The starting design is a helical minibinder of 82 residues, and the modelling finds no reliable way to seat it on its target, an HTH hxlR-type domain-containing protein from Bacillaceae. All structures and changes in binding here are computed, with none measured by experiment.

Target sequence: MDQKKICPRFEKALKILNHRWNTLLIFQLLDGPQRYSVIKNQLNISSRVLTERLKELETEEIVLRTVIPSTPVVIEYELTEKGYALAPVLKAIEQWSSEWVAITEK

Starting design: SPILDAIAGLSKREQMAALDEIFAPLDIAYVLTYFHIEDTGSPRAKRRLARIARTMRVLQNKYLKLEAELEAEEAAEEGGNQ

Here is the predicted structure of the unmutated complex.
């Protein structure tokens, strides 16, 4: 194992998931597009942090910001195809751990 | 809370940094536990999810309090420097 190179893409993916709020945001958006205020209230996250995390996830093409041209204008955030692809990854980790890992209460 | 007790001796900024490091694995644990409940209906996993959620709420409340106190201290320093 020490001889294997760690792929920079793999390290980046782990860093995204290991940044506070990112996994919860992806999880929240699995239900479909949501407005900023809905996301903020459901996660109990500050506006500054939410804006920063959504911008990070947009830059990574995990989240798409959609402008709906209505009166007034509606802005929604939703997962991209790349974002949705993370759900089965998390499910696979859960399934593997429930089959193979003995659980001790912490 | 044992977590809050463990970091109580640190400065406010250091406590917030320590909490940030604790929150990321809790976020992941929450989602994984949720999927386990979805797949199995396990009553034990439901209790674990509630426990994780309580821990996250307690830590988030402390984080928000520390943030507000630091903002107030910075505002007072700026006013005192003028």
């Amino acid at each position: 194992m020490d001889q294997k190179k760690i792929c920079p893409r793999f390290e980046k993916a782990l860093k995204i998931l290991n940044h506070r709020w990112n996994t919860l945001l992806i999880f929240q958006l699995l239900d479909g597009p949501q407005r900023y205020s809905v996301i903020k209230n459901q996660l109990n996250i500050s506006s500054r942090v939410l804006t920063e995390r959504l911008k990070e996830l947009e830059t990574e093409e995990i989240v798409l910001r959609t402008v709906i041209p209505s009166t007034p204008v509606v802005i929604e955030y939703e997962l991209t195809e790349k974002g949705y692809a993370l759900a089965p990854v998390l499910k696979a980790i859960e399934q593997w751990s429930s089959e193979w890992v003995a659980i001790t209460e912490k | 809370s044992p977590i809050l007790d463990a970091i109580a001796g640190l400065s406010k900024r250091e406590q917030m940094a320590a909490l940030d490091e604790i929150f990321a694995p809790l976020d992941i644990a929450y989602v994984l536990t949720y999927f386990h409940i979805e797949d199995t209906g396990s009553p034990r996993a439901k209790r674990r999810l509630a426990r994780i959620a309580r821990t996250m709420r307690v830590l988030q409340n402390k984080y928000l309090k520390l943030e507000a106190e630091l903002e107030a201290e910075e505002a007072a320093e700026e006013g005192g420097n003028q």

Each variant makes one substitution in the parent, meaning the best binder so far, and is compared with it.

What does R48L do in the binder's third helix?

Prediction: It diminishes binding, so Arg48 stays. Leucine trades a positive charge for a hydrophobic surface, but neither version has a dependable pose, and no contact explains the loss.

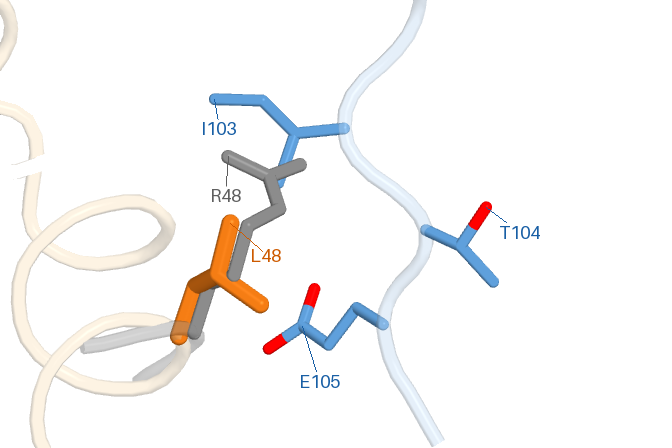
R48L near the target's Ile103, Thr104 and Glu105, with the old side chain in gray, the new one in orange and target residues in blue. These views use one predicted model apiece and draw its polar contacts as dashes; only those that persist from model to model count as bonds in the text.

How does D20P fare in the binder's second helix?

Prediction: This substitution is expected to hurt and is dropped. The placement remains uncertain. Proline lacks a backbone NH and may disturb the helix.

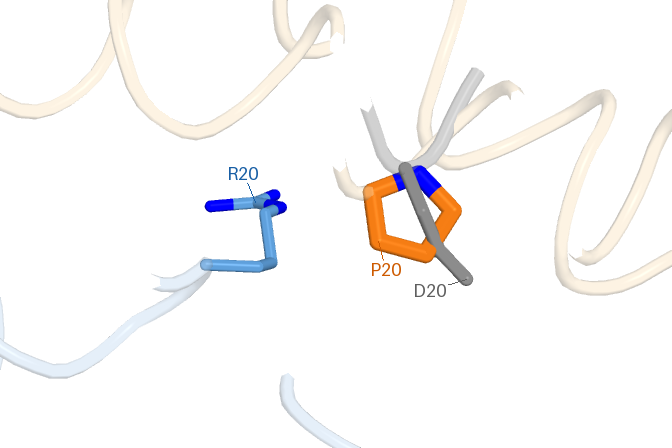
D20P beside the target's Arg20.

What follows from Q60W, in the third helix?

Prediction: Binding is predicted to diminish, and Gln60 remains. A bulky ring may fit less well than a polar amide, though without a settled pose that is only a guess.

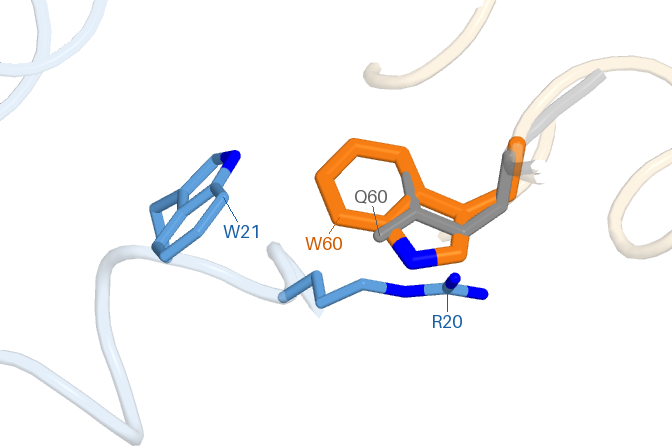
Q60W near the target's Arg20 and Trp21, with the old binder laid onto the new pose.

What about R51Y, in the same helix?

Prediction: Binding should be about the same, and the parent stands. Neither the charged side chain nor the aromatic one gives a trustworthy pose.

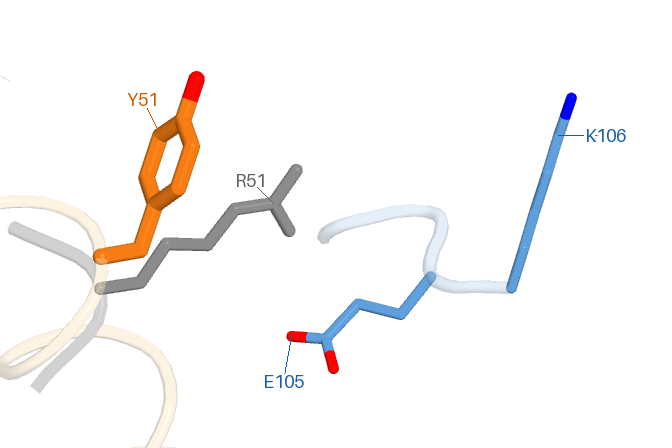
R51Y near the target's Glu105 and Lys106.

How does E38Q affect the design?

Prediction: It is expected to hurt, so Glu38 is retained. The substitution removes a negative charge from the second helix, but both poses are too uncertain to show why that matters.

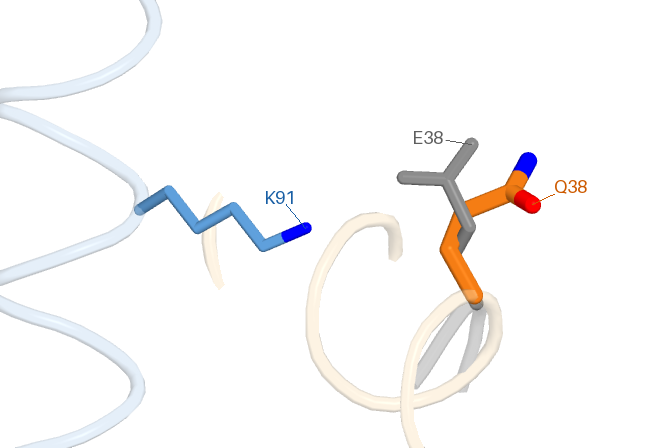
E38Q near the target's Lys91.

What comes of Y63W, in the third helix?

Prediction: Little change in binding is expected, and Tyr63 stays. The variant can now be placed, with its tryptophan against the target's Val49, yet this brings no clear advantage.

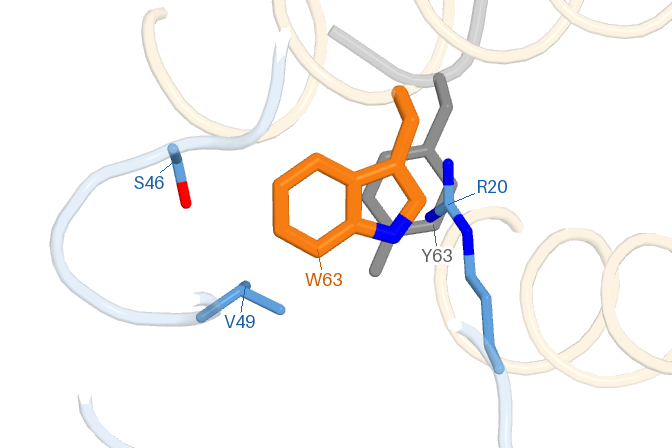
Y63W with the target's Arg20, Ser46 and Val49.

What happens with D39K, in the second helix?

Prediction: D39K is predicted to boost binding, and the variant becomes the parent. Where the aspartate version had no settled pose, Lys39 forms a salt bridge with the target's Glu94. Reversing the charge probably turns repulsion into attraction.

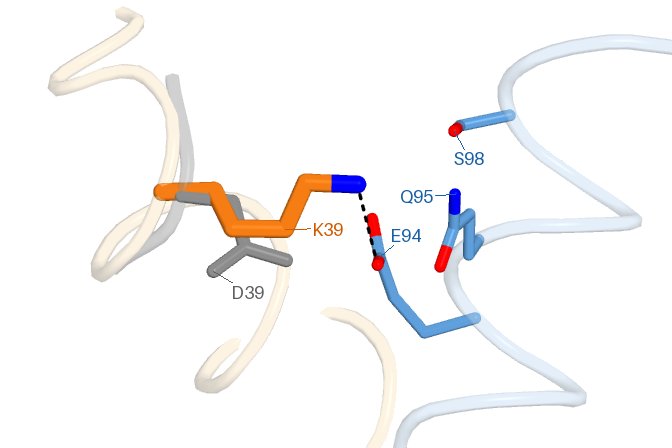
D39K with the target's Glu94, Gln95 and Ser98.

How does the second helix respond to F23W?

Prediction: Predicted binding diminishes sharply, and the substitution is discarded. The binder's Phe23 rests against the target's Arg20, whereas the tryptophan variant cannot be placed reliably. The larger ring may crowd this spot.

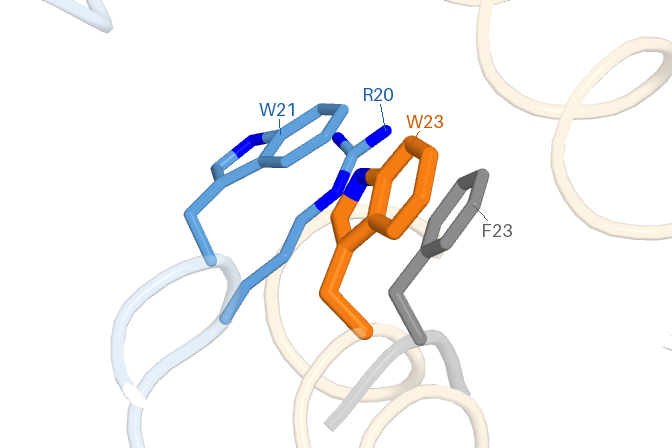
F23W near the target's Arg20 and Trp21, with the variant laid onto the parent's pose.

What is the effect of Q60N?

Prediction: It is expected to help greatly and is carried forward. Like glutamine, Asn60 lies against the target's Trp21 and hydrogen bonds to its Arg20 and the backbone of its Asn44.

The gains appear elsewhere: the binder's Arg48 forms a salt bridge with the target's Glu105, and the binder's Glu67 hydrogen bonds to the target's Ser46. An amide that is one carbon shorter may let the third helix settle into a better position.

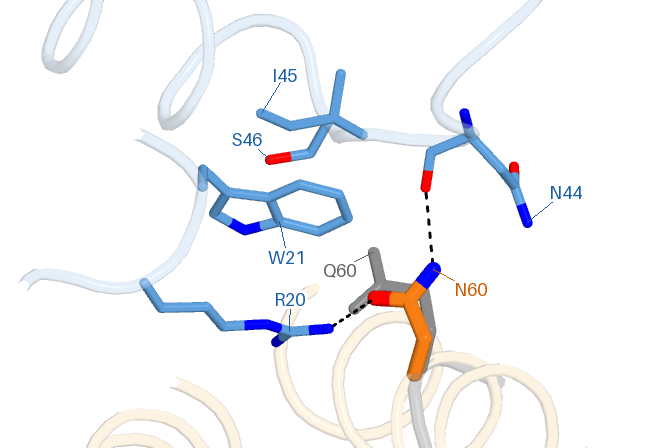
Q60N among the target's Arg20, Trp21, Asn44, Ile45 and Ser46.

And N60E, at the same position?

Prediction: A large drop in binding is predicted, so Asn60 stays. The pose becomes uncertain, leaving none of asparagine's contacts assured. Glutamate is longer and cannot donate a side-chain hydrogen bond to the target's backbone. Together with the tryptophan and glutamine results, this suggests a site suited to a small, neutral amide.

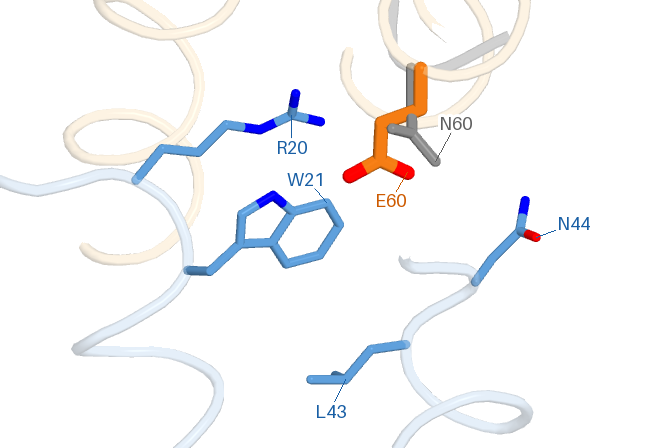
N60E near the target's Arg20, Trp21, Leu43 and Asn44, with the variant laid onto the parent's pose.

What does F35L do in the second helix?

Prediction: It is expected to hurt and is set aside. Phe35 nestles against the target's Phe27, Leu90 and Lys91. Leucine keeps those partners and adds Glu94, but the binder's Leu32 loses contact with Leu90. The flat ring probably fills this largely hydrophobic patch better.

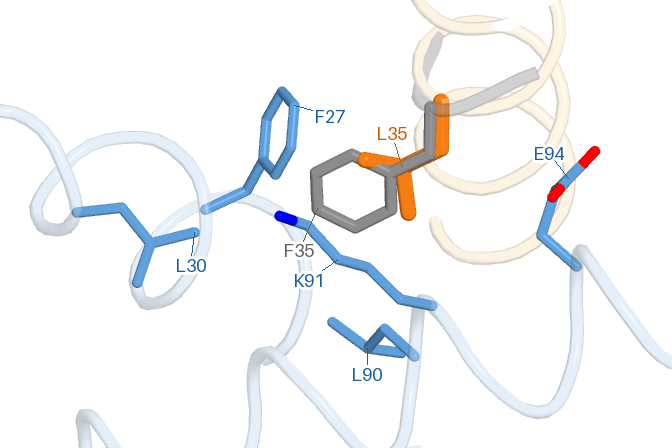
F35L with the target's Phe27, Leu30, Leu90, Lys91 and Glu94.

How does F35Y compare?

Prediction: Binding is predicted to diminish greatly, and Phe35 is kept. Tyrosine also touches the target's Phe27, Leu90, Lys91 and Glu94, so the contacts alone do not explain the drop. Its hydroxyl may be too bulky or too polar for the patch.

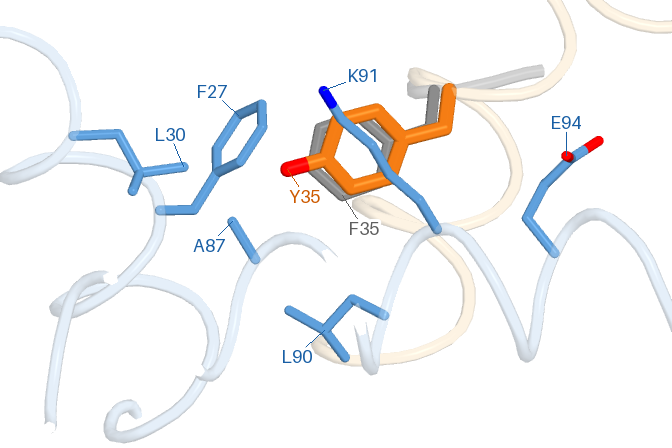
F35Y with the target's Phe27, Leu30, Ala87, Leu90, Lys91 and Glu94.

What about Y34T, one position earlier?

Prediction: This is expected to hurt, leaving the parent in place. Both residues meet the target's Phe27, but threonine offers less surface and is less suited to a helix. Farther away, the binder's Arg48 loses its salt bridge to the target's Glu105.

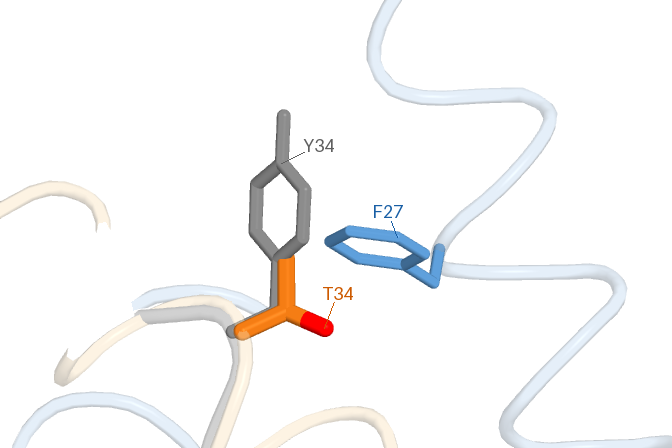
Y34T beside the target's Phe27.

What results from Y63D?

Prediction: Binding comes out about level in the modelling, so Tyr63 remains. Tyrosine only grazes the target's Arg20 and Val49, while aspartate forms a salt bridge with Arg20. Meanwhile, the binder's Arg44 loses its salt bridge to the target's Glu105, which may offset the gain.

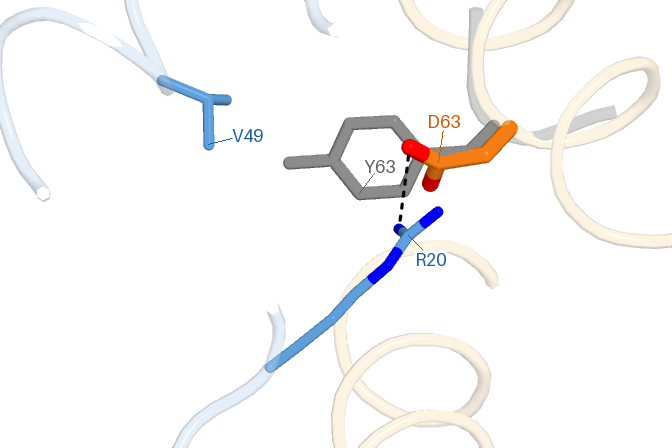
Y63D with the target's Arg20 and Val49.

How does D27V play out in the second helix?

Prediction: It is expected to hurt badly and is not adopted. The binder's Asp27 hydrogen bonds to the backbone of the target's Trp21 and sits against its Leu24. Valine cannot make that bond, and the variant has no dependable pose, suggesting that aspartate anchors the helix.

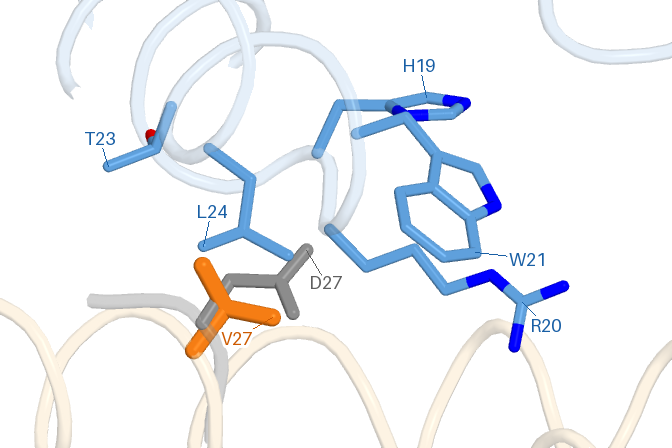
D27V among the target's His19, Arg20, Trp21, Thr23 and Leu24.

What does Y34F do?

Prediction: No appreciable change in binding is expected, and the parent is retained. Phenylalanine lies against the target's Phe27 as tyrosine does, although the binder's Lys39 loses a hydrogen bond to the target's Gln95. Given the threonine result, the ring seems to matter more than the hydroxyl.

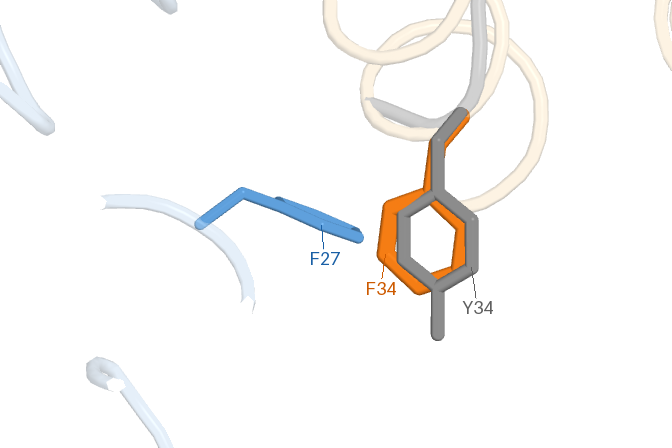
Y34F beside the target's Phe27.

How does F23L fare?

Prediction: F23L is predicted to boost binding strongly, making this variant the parent. Leucine still rests on the target's Arg20, which now forms a salt bridge with the binder's Asp27. In exchange, Arg20 gives up its salt bridge to the binder's Asp20 and its hydrogen bond to Asn60, and the binder's Ala24 leaves the target's Asn18.

Tryptophan, phenylalanine and leucine do progressively better here, so a smaller side chain may give Arg20 room to pair with Asp27.

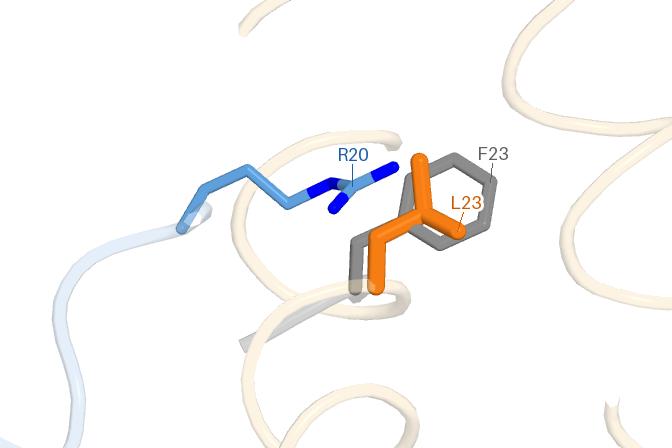
F23L beside the target's Arg20.

The best design overall carries D39K, Q60N and F23L. It is predicted to bind far better than the starting design, and its interface is modelled with confidence.

Final design: SPILDAIAGLSKREQMAALDEILAPLDIAYVLTYFHIEKTGSPRAKRRLARIARTMRVLNNKYLKLEAELEAEEAAEEGGNQ

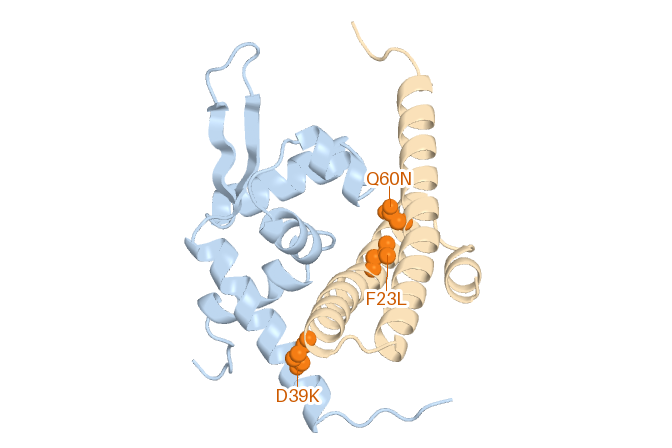
The whole final complex, with the target in pale blue, the binder in pale orange and side chains that differ from the start as orange spheres.

The predictions favor a binder whose second helix covers the target's hydrophobic surface. The binder's Ile28, Val31, Leu32, Tyr34 and Phe35 together meet the target's Thr23, Phe27, Leu90 and Ile93. Position 34 prefers an aromatic ring, and position 35 prefers phenylalanine to leucine or tyrosine.

Polar contacts flank this patch. On one side, Asp27 engages the target's Arg20 and Trp21 backbone, with a compact leucine nearby at position 23. On the other, a positive Lys39 pairs with the target's Glu94, while His36 hydrogen bonds to Glu94 and Ser98.

In the third helix, the predictions favor a short, neutral Asn60 against the target's Trp21 and Asn44 backbone. The binder's Arg44 pairs with the target's Glu105, and Glu67 reaches the target's Ser46 and Arg48, while position 63 tolerates quite different side chains.

The choices to avoid, by these predictions, are tryptophan at 23 or 60, valine at 27, threonine at 34, tyrosine or leucine at 35, and a negative charge at 39 or 60. Proline at 20, glutamine at 38 and leucine at 48 are also disfavored, though they are tested only before the binder has a settled pose.